User: The target is small ribosomal subunit protein bS6 from Thermodesulfobacteriota.

Target sequence: MRRYETIYILRPTMSENEITAVIENTNTILGTEGGQMISLDKWGVRTLAYEIKKETLGYYVYCDYACDPDNVIEMERRFRIDDSVMKYMTVKLEESIDEEGIVSARGEYEAAAIAAAKRAAEASDQEEDLDEDDTLDDDDVEND

Starting minibinder sequence: GRAEIVRNFREKLQEVVDKYDATPEERAKHFAELERVIARTKSSYAWAPVTLYLLPVSIELDYLKKQREAQQ

Predicted starting complex, target first:
């Protein structure tokens, strides 16, 4: 299997149920023939640098996964015809990944999430001065 | 590893600039920024999502192409 990452941007006016339906359908396509999700993160509503279909906001979904290239082709075909998907992009991260690599990659995301939760808990305890972090891009890819 | 990710990053940007018929100036801008991102995003295991960087470029170039076409 190859490793990929995808961001897709959904219309900002979708309900939580509609967003969930798109995510679940996408995950089903990617999981075909033994495809495996490594990380999925709902980054939420973000401002677009340029408008898309007259929207200046979009709901971002990020996923990191391992699958057969045919699964990516089918997912992107579905995105092209789905009016709720305003934009998407996929990049190959690794030409080949095995079960050990998948377990390792999931562990890295898990460790990062634990570290981020610890930092958030410590900031909340010391917080009267509170900061901006929680809505930002670099640390927030897994914390949103 | 990192070498493969960097290669894929460059290949994806090339695909994007070609898809939207980026001008020589737009190409130069985005490849220069790509190299700055690559230089900052190193240490073998530290990477930001490549798509997080490149998706805004795709959105920008798509928009600019449409602007050029509207002026013709």
């Amino acid at each position: 299997m190859r490793r990929y990452e995808t961001i897709y941007i959904l219309r900002p006016t979708m309900s939580e149920n509609e967003i969930t339906a798109v995510i679940e359908n996408t995950n089903t396509i990617l999981g075909t023939e033994g495809g495996q999700m490594i990380s999925l993160d709902k980054w939420g509503v973000r401002t677009l640098a340029y408008e898309i279909k007259k929207e200046t906001l979009g709901y971002y979904v990020y996923c990191d996964y391992a699958c057969d290239p045919d699964n990516v082709i089918e997912m992107e075909r579905r995105f092209r015809i789905d009016d709720s998907v305003m934009k998407y992009m996929t990049v190959k991260l690794e030409e080949s990944i095995d079960e050990e690599g998948i377990v390792s990659a999931r562990g890295e995301y898990e460790a990062a999430a634990i570290a981020a939760a610890k930092r958030a808990a410590e900031a909340s305890d010391q917080e009267e001065d509170l900061d901006e972090d929680d809505t930002l891009d670099d640390d927030d890819v897994e914390n949103d | 590893g990192r070498a493969e990710i960097v290669r894929n990053f460059r290949e994806k940007l090339q695909e994007v600039v070609d898809k939207y018929d980026a001008t020589p100036e737009e190409r130069a801008k985005h490849f220069a920024e790509l190299e700055r991102v690559i230089a900052r995003t190193k240490s073998s295991y530290a990477w930001a999502p490549v798509t997080l960087y490149l998706l805004p470029v795709s959105i920008e170039l798509d928009y600019l192409k449409k602007q050029r076409e509207a002026q013709q």

All structures here, and all gains, losses and ties in binding, are computed rather than measured.

What happens to binding in the variant with binder edits L54D and E60R?

Expert: It likely goes down sharply. In the parent sequence, Leu54 rests against target Met89 and Glu60 against target Tyr50. The variant cannot be placed reliably, so its contacts are unknown. A charged aspartate is a poor partner for methionine, but the charge reversal at position 60 could also contribute.

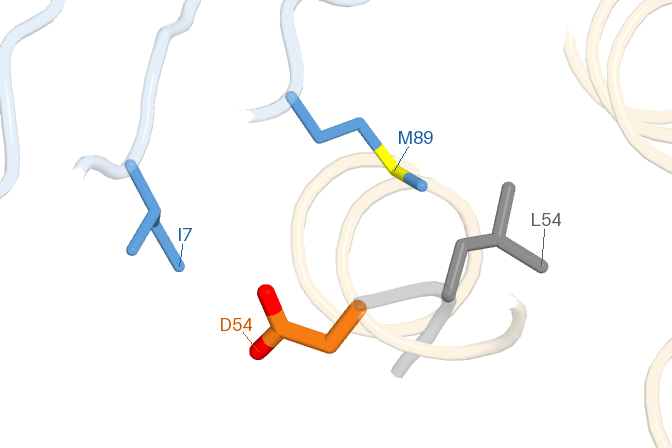
L54D is overlaid on the parent pose near target Ile7 and Met89, with the old side chain gray, the new one orange and target residues blue. These views use one predicted model apiece and draw its polar contacts as dashes; the discussion ignores those that don't recur across predictions.

User: After L54F and D62P, does binding go down?

Expert: Yes, it is predicted to fall steeply, again with no dependable binding mode. Phenylalanine may be too bulky for Leu54's place beside target Met89. Proline cannot keep Asp62's salt bridge to target Lys87 and may distort the binder's third helix.

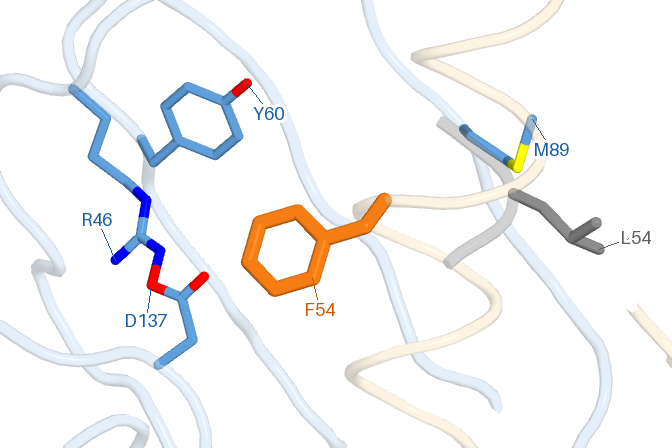
L54F is overlaid on the parent pose near target Arg46, Tyr60 and Met89.

User: Characterise the binding outcome of E4M, L55F and E60R.

Expert: Greatly impaired binding is predicted. Phe55 keeps the leucine's contacts with target Ile7, Ile9 and Met89 and adds Tyr60, Lys87 and Tyr88. Arg60 gains a hydrogen bond to target Tyr50. Met4 still touches target Glu95, but loses the glutamate's hydrogen bond to that backbone and its contact with Glu94. With so much gained, the contacts do not readily explain the drop.

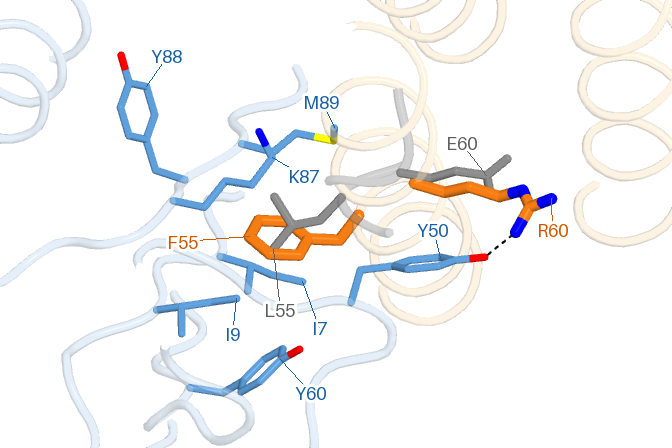
L55F and E60R are shown with target Ile7, Ile9, Tyr50, Tyr60, Lys87, Tyr88 and Met89.

User: Do W47S and S58D weaken the interaction?

Expert: No, the modelled interaction tightens. Ser58 only grazes target Lys87 and Met89, whereas Asp58 forms a salt bridge with the lysine and leans on the methionine. Neither residue at binder position 47 makes a lasting contact. The new charge pair may help, though so might shedding the bulky tryptophan. Both edits enter the parent sequence.

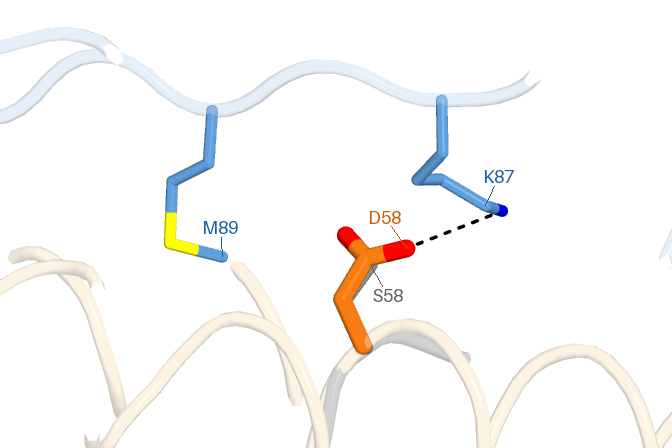
S58D is shown with target Lys87 and Met89.

User: What happens to binding with N8K and D58S?

Expert: It likely drops a long way, and no reliable complex emerges. Binder Asn8 lies against target Lys92 and hydrogen-bonds to its backbone, so a lysine here could lose that bond and meet a like charge. D58S also removes the salt bridge to target Lys87, leaving the cause unresolved.

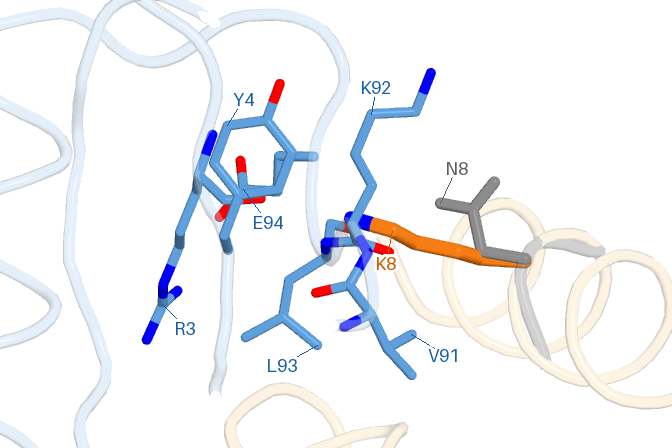
N8K is overlaid on the parent pose near target Val91, Lys92, Leu93 and Glu94.

User: After N8K, R36E and D58S, does binding go down?

Expert: Yes, a large fall is predicted, with the placement again uncertain. Arg36, in the binder's second helix, has no persistent target contact. Reversing its charge does not make up for replacing the partners of target Lys92 and Lys87.

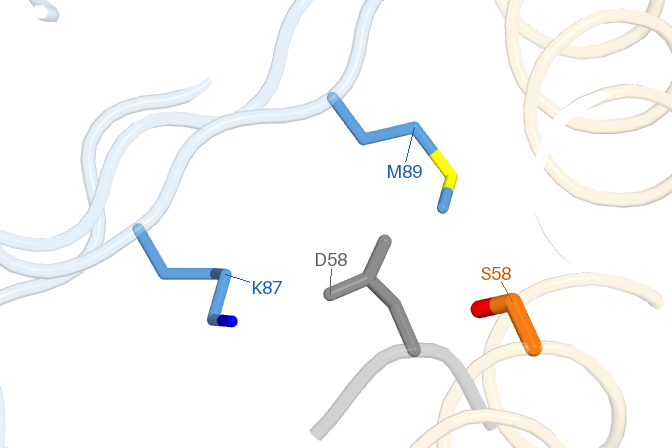
D58S is overlaid on the parent pose near target Lys87 and Met89.

User: Characterise the outcome of E4D, K12F and L54S.

Expert: Severely impaired binding is expected, with no trustworthy pose. Binder Lys12 lies along target Met89 and Val91 and hydrogen-bonds to the Thr90 backbone, which a phenylalanine side chain cannot do. Serine offers Met89 less nonpolar surface than Leu54 does, and Asp4 may fall short of the target Glu95 backbone. Any of these could matter.

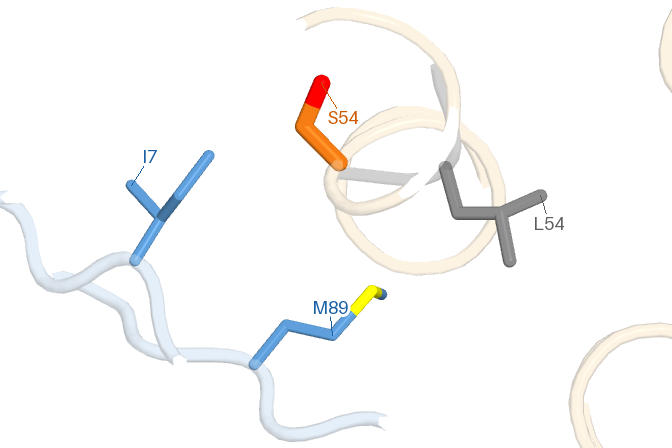
L54S is overlaid on the parent pose near target Ile7 and Met89.

User: Do P49I, L54I and Y63L weaken the interaction?

Expert: Yes, the computed interaction is far weaker. Ile54 still meets target Met89, but Ile49 loses the proline's contacts with target Trp43 and Tyr62, and Leu63 loses the tyrosine's contact with target Tyr50. The binder shifts, and its Thr51 gives up a hydrogen bond to target Glu5. Losing aromatic partners at both ends of the third helix plausibly unseats it.

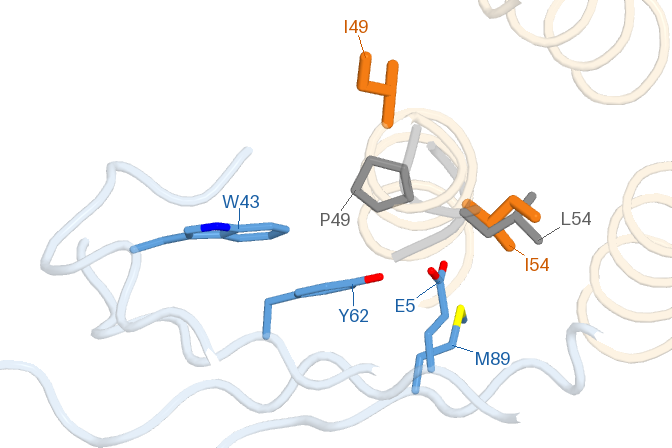
L54I and P49I are shown with target Glu5, Trp43, Tyr62 and Met89.

User: What happens to binding with K12N and A46W?

Expert: It likely goes down. Asn12 keeps target Val91 but loses Met89 and the hydrogen bond to the Thr90 backbone, probably because it is shorter than lysine. Ala46 only brushes target Glu108 and Tyr109, and Trp46 finds no stable partner. Binder Glu4 also lets go of target Glu95.

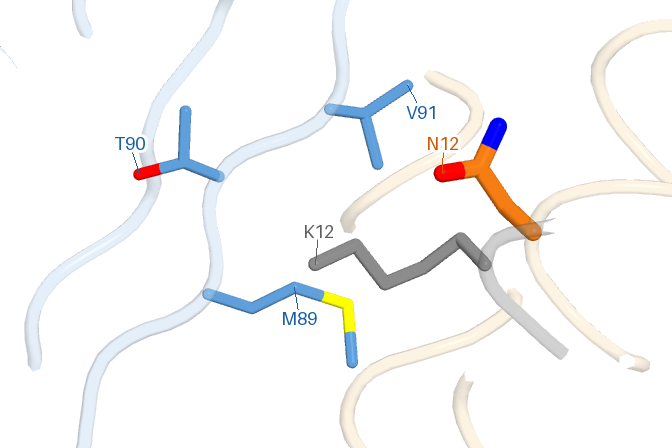
K12N is shown with target Met89, Thr90 and Val91.

User: After Y20D, I59Y and E60I, does binding go down?

Expert: Yes, it is predicted to fall heavily, and the binder finds no convincing position. Ile59 nestles among target Tyr50, Ile52 and Lys87, where a tyrosine may not fit. Glu60 also contacts target Tyr50, while Tyr20 only skims Lys87. The edits' separate effects are unknown.

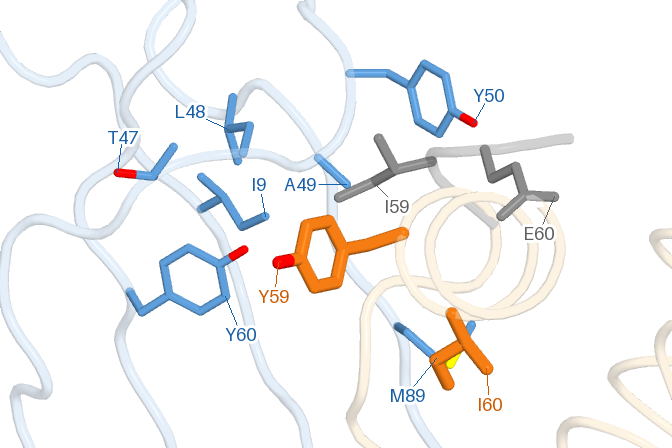
I59Y and E60I are overlaid on the parent pose near target Ile9, Leu48, Ala49 and Tyr50.

User: Characterise the outcome of E4R, P49F and E60M.

Expert: Strongly impaired binding is predicted. Arginine might seem suited to target Glu94 and Glu95, yet Arg4 loses the glutamate's contacts with both. Met60 stays against target Tyr50, but Phe49 leaves target Trp43 and Tyr62. As in the P49I variant, the binder shifts and its Thr51 loses a hydrogen bond to target Glu5, suggesting that large residues at position 49 disturb the seating.

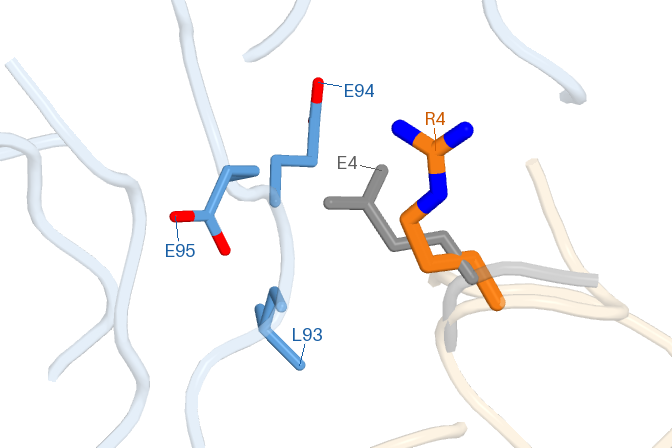
E4R is shown with target Leu93, Glu94 and Glu95.

User: Do L34F, P56N and D58S weaken the interaction?

Expert: No, the modelled interaction tightens greatly. Asn56 touches target Ala49, whereas Pro56 has no regular partner. Binder Ser47 now hydrogen-bonds to target Glu5, and binder Ala48 settles against target Trp43 and Tyr62. Position 34 stays off the interface. The gain comes although Ser58 gives up the salt bridge to target Lys87 and binder Glu4 loses its hold on Glu94 and Glu95.

Removing a mid-helix proline may let the third helix sit better, though Phe34 could also help the fold. The result also makes N8K the likelier culprit in its earlier pairings with D58S. All three edits enter the parent sequence.

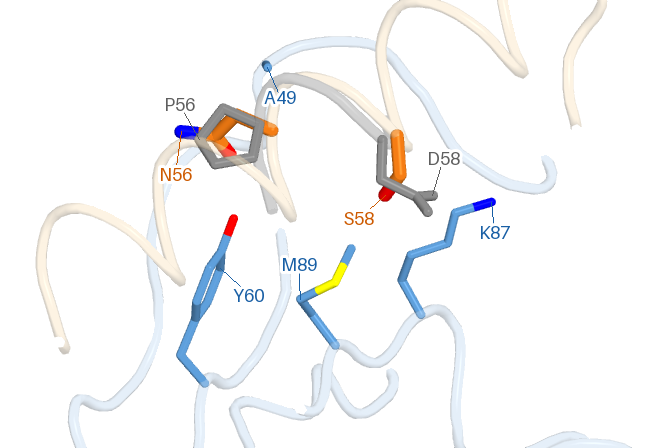
D58S and P56N are shown with target Ala49, Tyr60, Lys87 and Met89.

User: What happens to binding with A48N, L52N and N56E?

Expert: It likely goes down. Asn48 keeps target Tyr62 but loses Trp43. Asn52 keeps target Ile7 and Trp43 but loses Tyr60, and Glu56 loses target Ala49. The binder's first helix gains hydrogen bonds to the target backbone, but these apparently cannot offset thinner, more polar coverage of the aromatic patch.

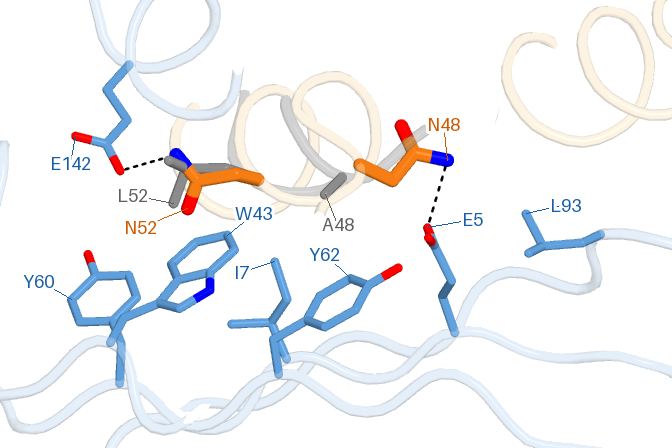
L52N and A48N are shown with target Ile7, Trp43, Tyr60 and Tyr62.

User: After K12R and S44A, does binding go down?

Expert: No, it is predicted to stay about level. Like lysine, Arg12 is long enough to lie across target Met89 and Val91 while donating a hydrogen bond to the Thr90 backbone. Position 44, in a binder loop, engages the target with neither side chain. The parent sequence is retained.

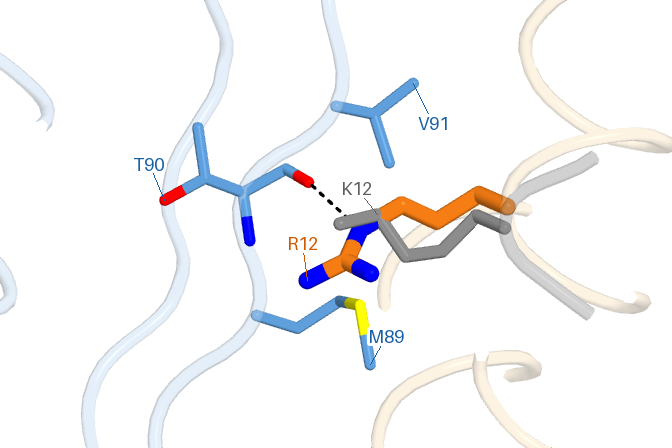
K12R is shown with target Met89, Thr90 and Val91.

User: Characterise the outcome of F9I, Y45E and L52R.

Expert: Impaired binding is predicted. Ile9 preserves the phenylalanine's contact with target Val91, and position 45 stays clear of the target. Arg52 keeps target Trp43 but loses Ile7 and Tyr60. It also brings positive charge near target Arg46, making it a plausible, unproven cause.

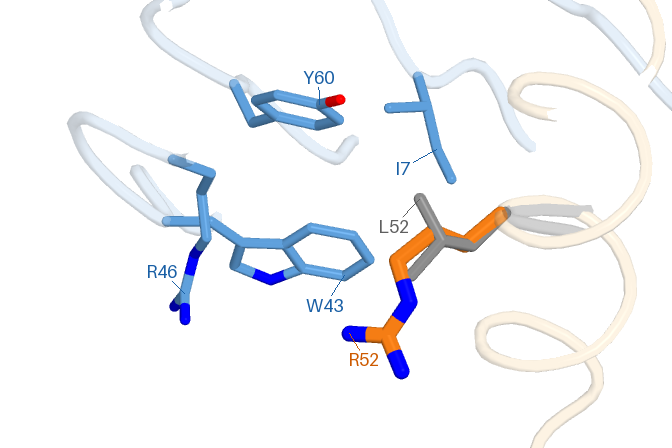
L52R is shown with target Ile7, Trp43, Arg46 and Tyr60.

User: Do E4W, S47L and L54A weaken the interaction?

Expert: Yes, the computed interaction weakens. Trp4 removes a like-charge pairing with target Glu95 and spreads over Lys92, Glu94 and Glu95. However, Leu47 trades the hydrogen bond to target Glu5 for contact with Leu93, and Ala54 scarcely reaches target Met89. Those losses may outweigh the added surface.

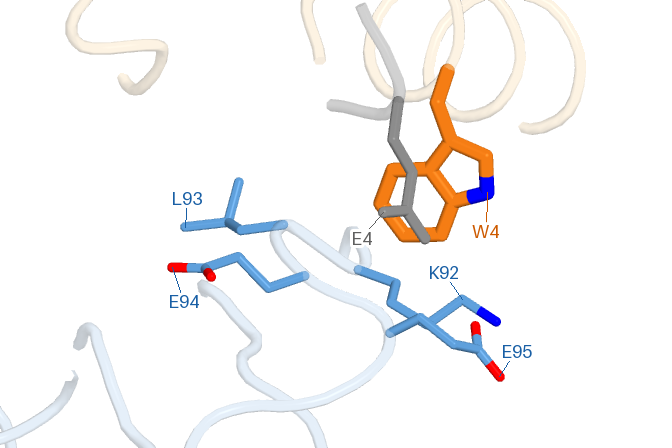
E4W is shown with target Lys92, Leu93, Glu94 and Glu95.

User: What happens to binding with F9M and L52E?

Expert: It likely stays put. Met9 maintains the contact with target Val91. Glu52 abandons the leucine's contacts with target Ile7, Trp43 and Tyr60 but forms a salt bridge with Arg46. That seems a roughly even trade, and one that neither asparagine nor arginine can make. Neither edit is carried forward.

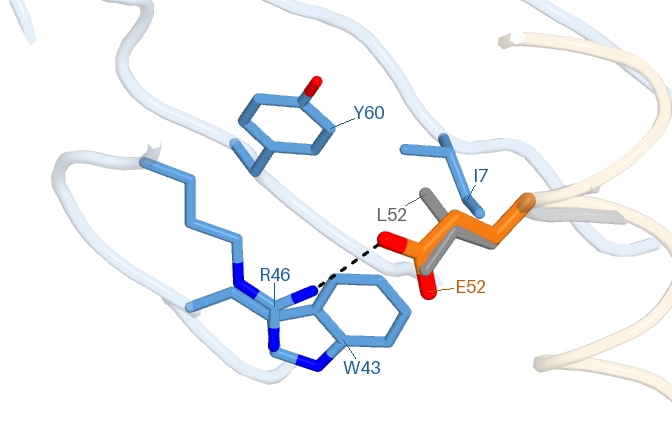
L52E is shown with target Ile7, Trp43, Arg46 and Tyr60.

User: After K12R, S47K and A48K, does binding go down?

Expert: Yes, it is predicted to go down. Arg12 again preserves the lysine's contacts. Lys48 keeps target Trp43 and Tyr62 and adds a salt bridge to Asp41. Lys47 touches target Leu93, but loses the hydrogen bond to Glu5 and sits near the like charge of Arg3. Position 47 is therefore the main suspect, though it is not changed alone.

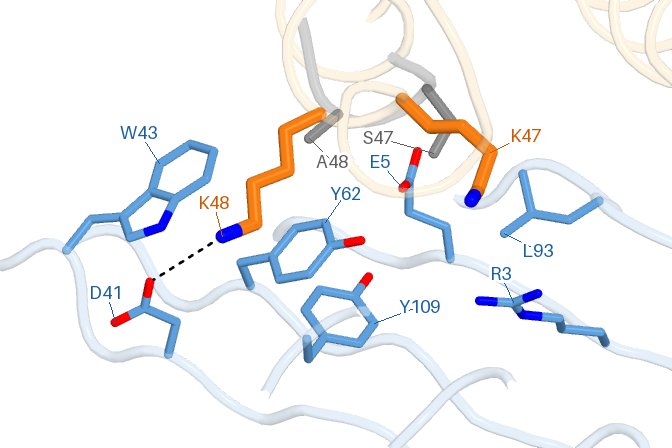
A48K and S47K are shown with target Arg3, Glu5, Asp41, Trp43, Tyr62 and Leu93.

User: Which design is best overall, and what does this target want from a binder?

Expert: The best carries L34F, W47S and P56N, with position 58 back to serine. It has a confidently modelled interface and is predicted to bind far better than the start.

Final sequence: GRAEIVRNFREKLQEVVDKYDATPEERAKHFAEFERVIARTKSSYASAPVTLYLLNVSIELDYLKKQREAQQ

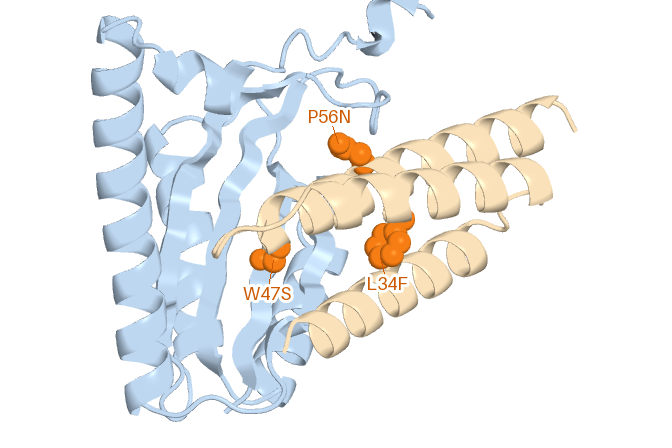
The final complex has the target in pale blue, the binder in pale orange and side chains that differ from the start as orange spheres.

The predictions favor a third helix that covers the target's strands with moderately sized nonpolar side chains: Leu54 on target Met89, Leu55 on Ile7, Ile9 and Met89, and Ile59 by Tyr50 and Ile52. Binder Ala48 and Leu52 cover the aromatic patch around target Trp43, although glutamate at 52 appears tolerable by pairing with Arg46.

Around this core, they favor the small hydroxyl side chains of binder Ser47 and Thr51 at target Glu5, Asn56 by target Ala49, Asp62 and Tyr20 at target Lys87, and Glu60 and Tyr63 against target Tyr50. The first helix binds the target's backbone through Asn8 and a long lysine or arginine at 12, with a nonpolar residue at 9 against target Val91.

They disfavor lysine at binder position 8, large residues at 47 and 49, arginine at 52, replacing Leu54, and proline inside the third helix. These preferences are inferred from combined edits, and extra contacts or salt bridges alone do not ensure better predicted binding.